# Designing a nanobody against an HPt domain

The surface this nanobody covers is mostly helical, with a few loop residues, and mixes aromatic and aliphatic side chains with polar and charged ones. It belongs to an HPt domain-containing protein from Chitinophaga.

Target sequence: MSDALYQPRFEFDTRLDSSLYLTYEQNECYALVVFENYVASIQLKLAELEDAVSDKDVSKIDLLAHAHISTYNYVGLSHIAEIMREIRHRVNTYDWDHVKHLTEQARVQTEDASPIISQELERLQLFIKNNQL

Starting nanobody: QVQLVESGGGLVQAGGSLRLSCAASGSLITVGSMGWYRQAPGKQRELVAAISNRDYTSYADSVKGRFTISRDNAKNTVYLQMNSLKPGDTAVYYCNLFQIENDEPLHYWGQGTQVTVSS

Predicted starting complex, target first:
């Protein structure tokens, strides 16, 4: 009975961890908000982390990397979220060589993911537009 | 703090109409997505209608063509126009605001308004 009332119909790209669709309450409009926020903010957020790493500001690195875990996970980039977790671990032991390396790795992987995320945002926009009354 | 207040529920005969309103305070409705959910006794809450931050709309199949979601940004209010109501539409209707705050997706909910459709 309830299956005829609502079904999630958008299929996320398989390169993304699609388990996050459940956190959107199976609502494509909510997914749109999440992907738009990511695209609008990720470059500034990553630059802030890079600046904090350059300054060796332990508490700021820890705070920013913690917040970035959620940012990456909610668009399905769980492998980059794991880099953020490792940055937190290494900064708390003052392992600056690994913190710098992991931060550079996060930048590279964020840039590699950019076309995937941009395409997914465009696909979401078209899906929602095409399914309006 | 974000607050959502629903109004406009009530008792109506099948085939009738109701308009639900959800007034938001503590946040602008344009920062995220707004939605209407409903929960009938003994059933899980279900999405009825949503409107994105770009005014794209989405509807449950059971209400398409009968229900319309809209918003008035000047009044910071979202509406659900419900036409051709059926007894199966009887439920508590909840307004929802979904937005990103401090990198976390957050839901805000109203207290709900009862809609009862009699045959």
């Amino acid at each position: 009975m309830s299956d005829a009332l609502y079904q999630p119909r958008f299929e996320f790209d398989t390169r993304l961890d699609s388990s996050l669709y459940l956190t959107y309450e199976q609502n494509e409009c909510y997914a749109l908000v999440v992907f738009e926020n990511y695209v609008a903010s990720i470059q500034l957020k990553l630059a802030e982390l890079e600046d904090a790493v350059s300054d060796k500001d332990v508490s700021k690195i820890d705070l920013l990397a913690h917040a970035h875990i959620s940012t990456y996970n909610y668009v399905g980039l769980s492998h980059i979220a794991e880099i953020m977790r490792e940055i937190r671990h290494r900064v708390n032991t003052y392992d600056w060589d690994h913190v710098k390396h992991l931060t550079e790795q996060a930048r590279v992987q964020t840039e590699d993911a950019s076309p995937i995320i941009s395409q997914e945002l465009e696909r979401l926009q078209l899906f929602i537009k095409n399914n309006q009354l | 703090q974000v607050q959502l207040v629903e109004s406009g529920g009530g008792l109506v005969q099948a085939g009738g109409s109701l308009r639900l309103s959800c007034a938001a305070s503590g946040s602008l409705i344009t920062v995220g997505s707004m939605g209407w959910y409903r929960q009938a006794p003994g059933k899980q809450r279900e999405l009825v209608a949503a409107i994105s931050n770009r005014d794209y709309t989405s509807y449950a199949d059971s209400v398409k063509g009968r229900f319309t979601i809209s918003r008035d940004n000047a009044k910071n209010t979202v509406y659900l126009q419900m036409n051709s109501l059926k007894p199966g539409d009887t439920a508590v209707y909840y307004c929802n605001l979904f937005q990103i705050e401090n990198d976390e997706p957050l839901h805000y909910w109203g207290q709900g308004t009862q809609v009862t459709v009699s045959s």

Every structure here, and every gain, loss or lack of change in binding, is a computational estimate rather than a measurement. Each variant is compared with its parent, the best design so far. Mutations are always in the binder, which is numbered sequentially rather than by an antibody scheme.

## 1. Position 98

Does F to Y at position 98 weaken binding?

Prediction: Yes, it does. In the parent, F98 of CDR3 rests against the target's Y30, V33 and V34, whereas the variant cannot be placed reliably on the target. Tyrosine adds only a hydroxyl, so this hydrophobic patch may lack room or a polar partner for it. The parent stays.

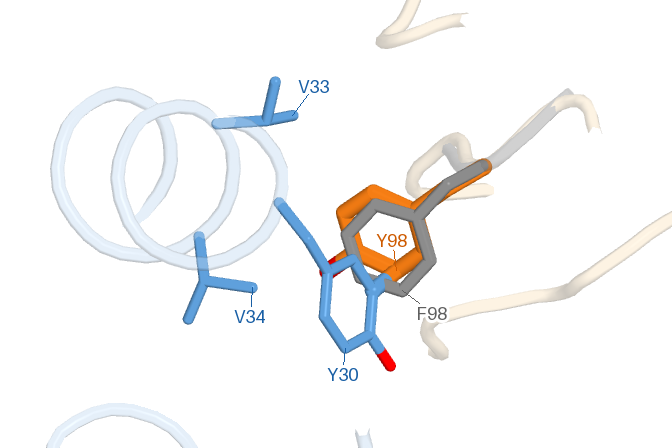
F to Y at position 98 beside target Y30, V33 and V34, with the old side chain gray, the new one orange and target residues blue. These views use one predicted model apiece and draw its polar contacts as dashes; the text goes by what most predictions agree on, which may be fewer bonds.

## 2. Positions 31 and 33

What do V to L at position 31 and S to A at position 33 do to binding?

Prediction: They strengthen it greatly. Neither side chain at 31 keeps a steady hold on the target, while A33, also in CDR1, sits against the target's C29 and Y30 as serine did. Shedding a hydroxyl may suit that nonpolar spot, though neither mutation is tested alone.

Elsewhere, the backbone of binder G35 gains a hydrogen bond to target Y30. Binder Y37 trades its packing against Y30 for packing and a hydrogen bond with target E25, and binder K64 is no longer close to the like-charged target R9. This variant becomes the parent.

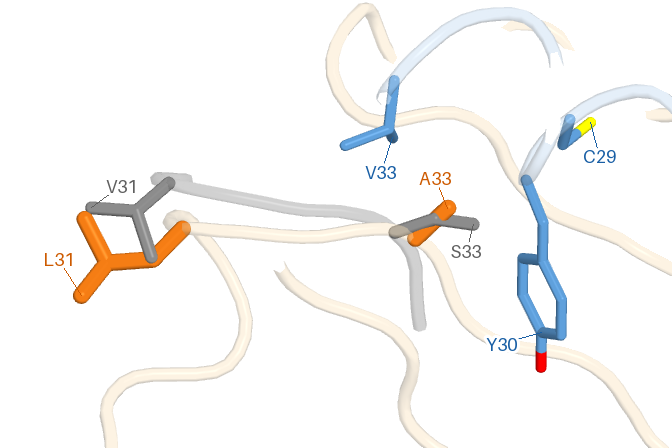
V to L at position 31 and S to A at position 33, with target C29, Y30 and V33.

## 3. Position 57

Is the interaction with the target likely to be reinforced by T to Y at position 57?

Prediction: No, it is likely left as is. T57 in CDR2 only grazes the target's I128, N131 and Q132. The larger tyrosine leans on Q132, and binder H107 picks up target Y24, but contact with a polar loop residue may be worth little. The mutation is dropped.

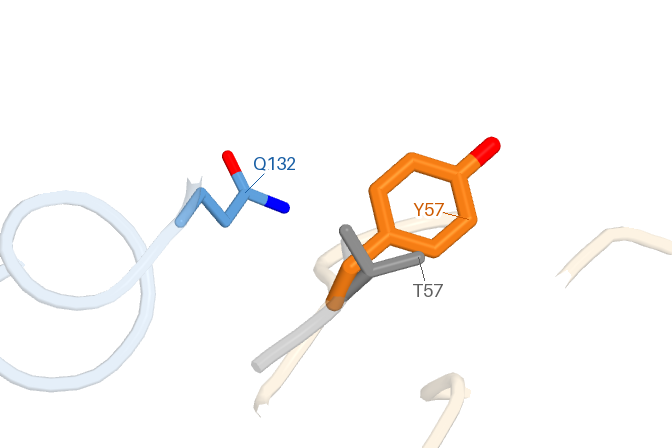
T to Y at position 57, with target Q132.

## 4. Position 104

Suppose E to F at position 104 were present. Would this nanobody become a poorer binder?

Prediction: No, about as good as before. E104 in CDR3 hydrogen-bonds to the target's S70 and Y74. Phenylalanine cannot, and instead lies against target H66, A67 and S70. The new packing plausibly offsets the lost bonds. E104 is kept.

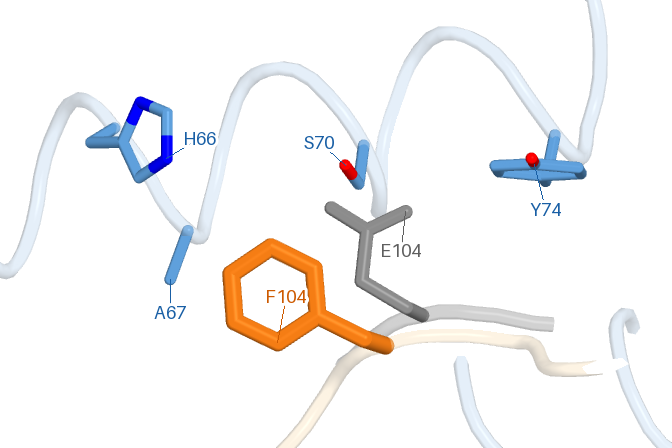
E to F at position 104, with target H66, A67, S70 and Y74.

## 5. Position 53

Does N to D at position 53 weaken binding?

Prediction: No, binding looks unaffected. N53 in CDR2 touches target V33 and hydrogen-bonds to target E36. Aspartate keeps the first contact but replaces the bond with a negative charge near E36. That would usually cost something, and an added contact between binder I100 and V33 may compensate. The parent is unchanged.

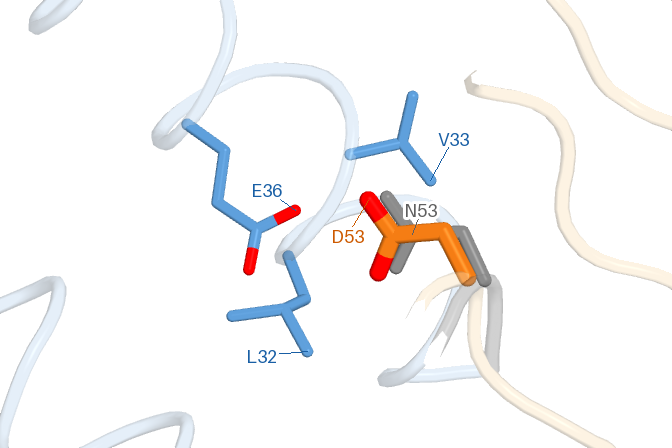
N to D at position 53, with target L32, V33 and E36.

## 6. Position 58

What does S to I at position 58 do to binding?

Prediction: Nothing notable; binding holds steady. S58 in CDR2 merely brushes the target. Isoleucine reaches target E28, C29, I128 and N131, and binder I100 again meets target V33. These partly polar surroundings may offer a hydrophobic side chain little reward. Serine stays.

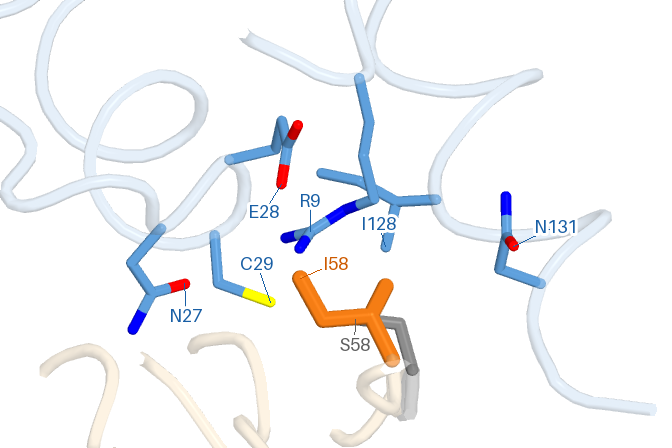
S to I at position 58, with target residues including E28, C29, I128 and N131.

## 7. Positions 59 and 105

Is the interaction likely to be reinforced by Y to F at position 59 together with P to F at position 105?

Prediction: No, it is likely undermined. Y59 in CDR2 contacts target L133 and makes a backbone hydrogen bond to target R9, while F59 loses the bond and only skims N131 and L133. In CDR3, F105 keeps proline's contact with target Y74 and adds Y24 and V34. The loosening at 59 or the loss of proline's rigidity could be responsible. Neither mutation is kept.

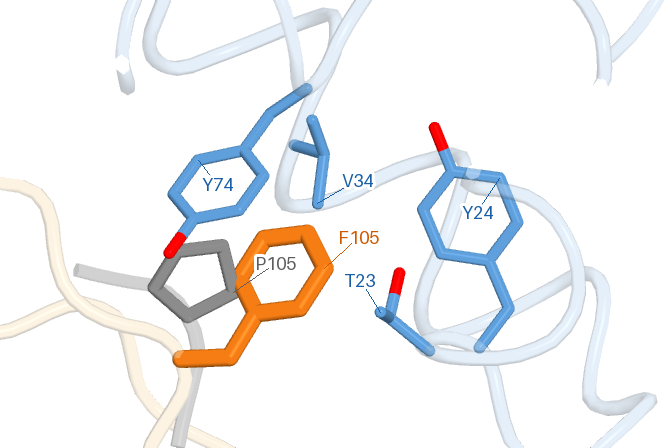
P to F at position 105, with target T23, Y24, V34 and Y74.

## 8. Position 33

Suppose A to L at position 33 were present. Would the nanobody bind more poorly?

Prediction: Yes, far more poorly. A33 lies against the target's C29 and Y30, and with leucine no dependable complex emerges. Serine and alanine both fit here, which suggests a space too tight for a large side chain, even a hydrophobic one. Alanine remains.

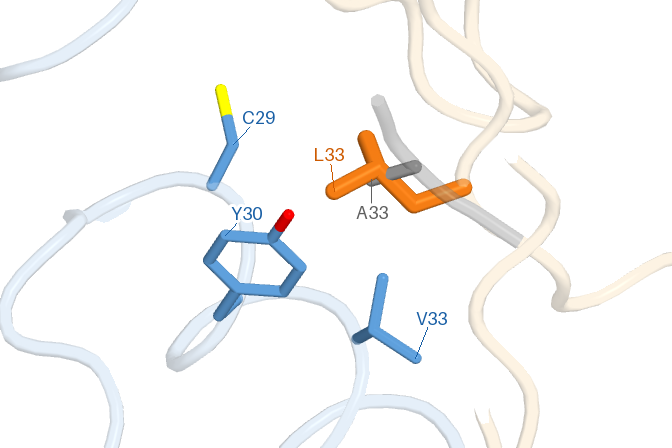
A to L at position 33, with target C29, Y30 and V33.

## 9. Position 103

Does D to S at position 103 weaken binding?

Prediction: No, it looks unaffected. D103 in CDR3 forms a salt bridge with target K45. Serine hydrogen-bonds to K45 and to target T71, and touches A67. A small polar side chain can apparently stand in for the charge. The parent is retained.

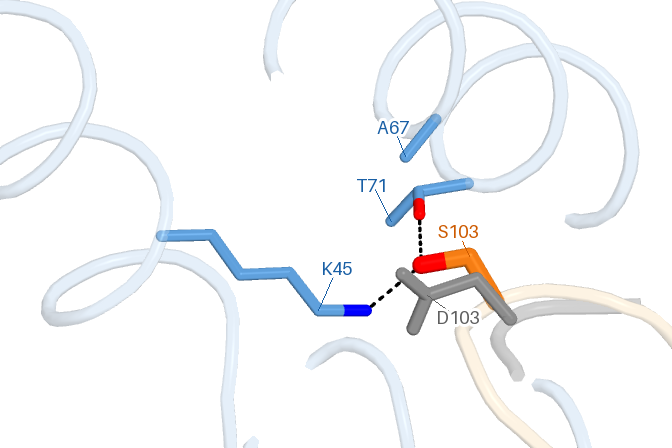
D to S at position 103, with target K45, A67 and T71.

## 10. Positions 32 and 106

What do G to N at position 32 and L to V at position 106 do to binding?

Prediction: They strengthen it. G32 in CDR1 has only a glancing contact with target V33, and N32 has no lasting one. Position 106 in CDR3 has no steady contact before or after, and binder A50 loses its contact with target C29. The contacts do not explain the gain, though loop shape might. The pair enters the new parent.

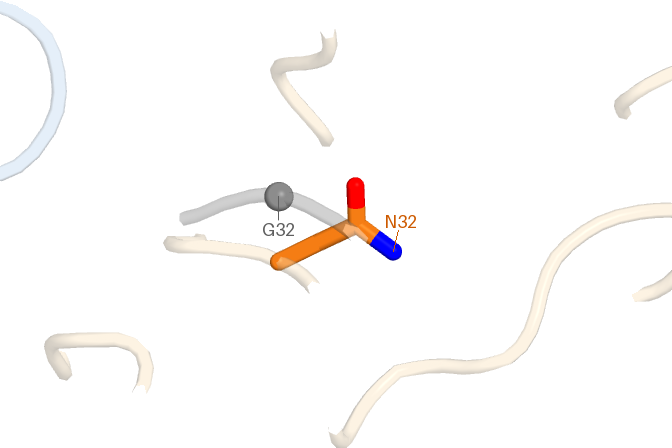
G to N at position 32, with no target residue near enough to draw.

## 11. Positions 53 and 103

Is the interaction likely to be reinforced by N to S at position 53 together with D to P at position 103?

Prediction: No, it is likely undermined. S53 preserves the hydrogen bond to target E36. P103 gives up the salt bridge to target K45, and its backbone bonds to target S70 and Y74 instead. The binder shifts, gaining some CDR2 packing but losing the hydrogen bonds from its G35 and Y37 to target Y30 and E25.

Unlike serine at 103, proline cannot hydrogen-bond to K45 through its side chain, and it constrains the loop. That may matter, but its effect is not isolated. Both mutations are dropped.

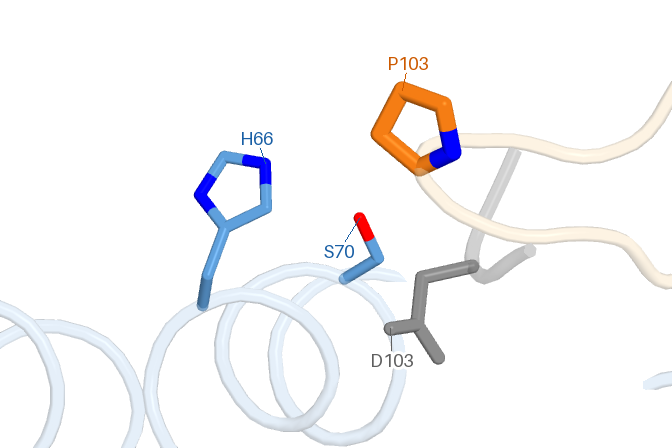
D to P at position 103 near target H66 and S70, with the old binder laid onto the new pose.

## 12. Positions 58 and 105

Suppose S to Q at position 58 and P to L at position 105 were present. Would this be a poorer binder?

Prediction: Yes, a poorer one. Q58 gains a hydrogen bond to target E28, and L105 adds target Y24 and V34 to proline's contact with Y74. Binder Y37 and A50 also gain contacts, with target N27 and C29 respectively. These additions leave the decline unexplained, and the parent stands.

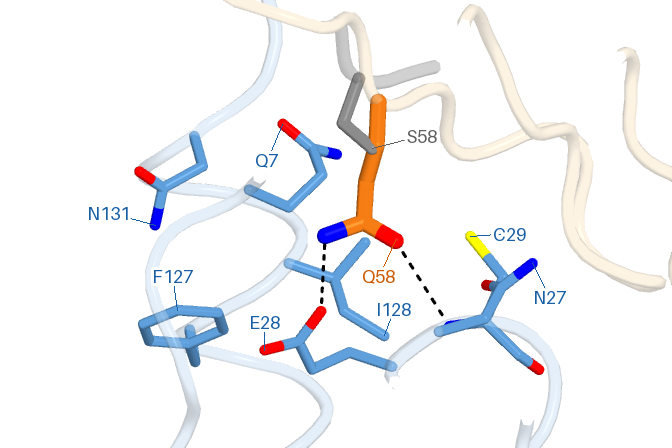
S to Q at position 58, with target residues including N27, E28, C29 and N131.

## 13. Position 52

Does S to T at position 52 weaken binding?

Prediction: No, it strengthens it. Both side chains at this CDR2 position meet target C29, and threonine's extra methyl may fill the space better. The binder also resettles: its L31 reaches target E36, Y37 hydrogen-bonds to target Y30, and A50 regains C29. In exchange, A33 leaves C29, and the bonds from G35 to Y30 and from Y37 to E25 disappear. This variant becomes the parent.

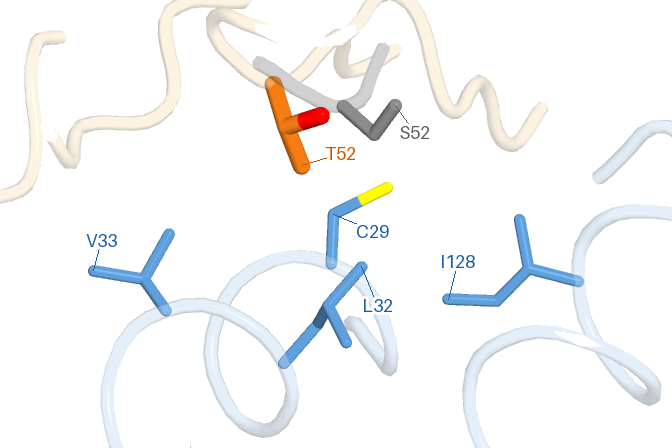
S to T at position 52, with target C29, L32, V33 and I128.

## 14. Position 105

What does P to L at position 105 do to binding?

Prediction: Nothing notable. Leucine rests on target Y74 as proline does. Binder S58 and Y59 gain hydrogen bonds around target R9 and E28, while binder E104 loses its bond to target S70. Proline thus seems dispensable in this parent. That casts some suspicion on Q58 in variant 12, although the parent there was different. P105 stays.

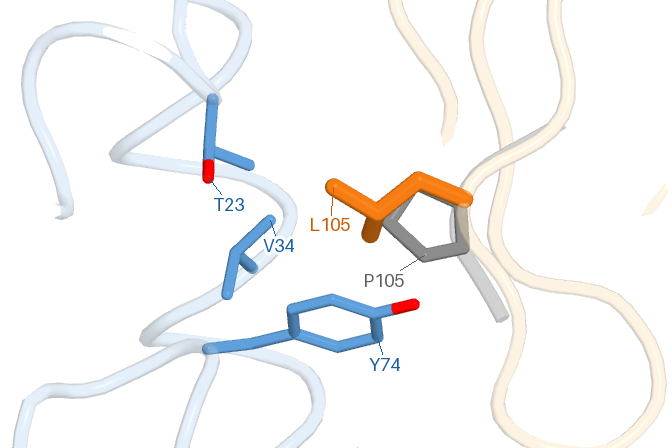
P to L at position 105, with target T23, V34 and Y74.

## 15. Positions 56 and 98

Is the interaction likely to be reinforced by Y to R at position 56 together with F to W at position 98?

Prediction: No, it is likely undermined severely. Y56 in CDR2 lies against target L32, Q125 and I128, and F98 covers target Y30, V33 and V34. With both replaced, the model finds no trustworthy placement. Arginine brings charge to a largely hydrophobic patch, and tryptophan adds bulk where even tyrosine fares poorly, so either could be the cause. Neither is kept.

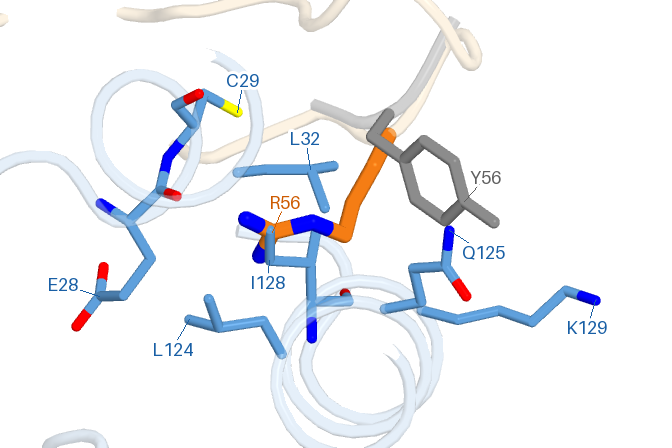
Y to R at position 56 near target L32, Q125 and I128, with the variant laid onto the earlier design's pose.

## 16. Positions 52 and 100

Suppose T to M at position 52 and I to S at position 100 were present. Would this be a poorer binder?

Prediction: Yes, a much poorer one. M52 leaves target C29 for L32, V33 and E36. In CDR3, I100 rests on target N37, whereas S100 hardly reaches V34 or N37. Small contact changes at binder D55 and D103 accompany this. Methionine may be too long, serine too small, or both. The parent is kept.

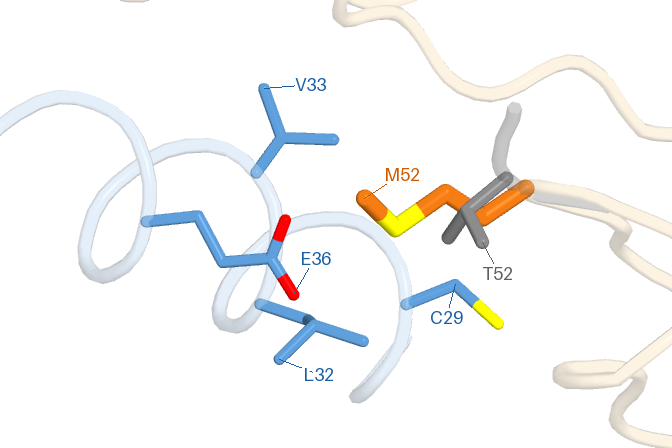
T to M at position 52, with target C29, L32, V33 and E36.

## What this target wants

The best design is variant 13, which carries L31, N32, A33, T52 and V106. It has a confidently modelled interface and is predicted to bind far better than the starting nanobody.

Final sequence: QVQLVESGGGLVQAGGSLRLSCAASGSLITLNAMGWYRQAPGKQRELVAAITNRDYTSYADSVKGRFTISRDNAKNTVYLQMNSLKPGDTAVYYCNLFQIENDEPVHYWGQGTQVTVSS

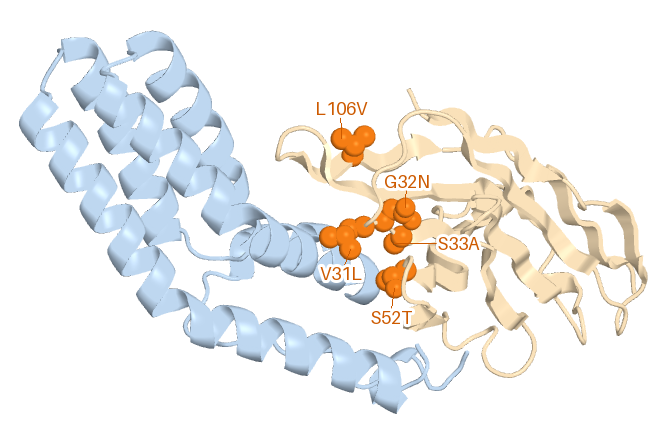
The final complex, with the target pale blue, the binder pale orange and side chains that differ from the start as orange spheres.

The predictions favor a close fit over the target's C29, Y30, V33 and V34. On the binder, that means phenylalanine at 98, a small residue such as alanine at 33, and threonine at 52. Binder Y37 and N96 hydrogen-bond to Y30, and R54 pairs with target E36, though these are never mutated. Y56 and I100 look worth keeping for their packing, but each is changed only alongside another mutation.

The predictions are more tolerant elsewhere. Binder position 103 accepts aspartate or serine facing target K45, and the single mutations at 53, 57, 58, 104 and 105 change little. They disfavor extra bulk at 33 or 98, and possibly a long side chain at 52, a charge at 56 or proline at 103. Adding contacts around the edge of this site does not by itself improve predicted binding.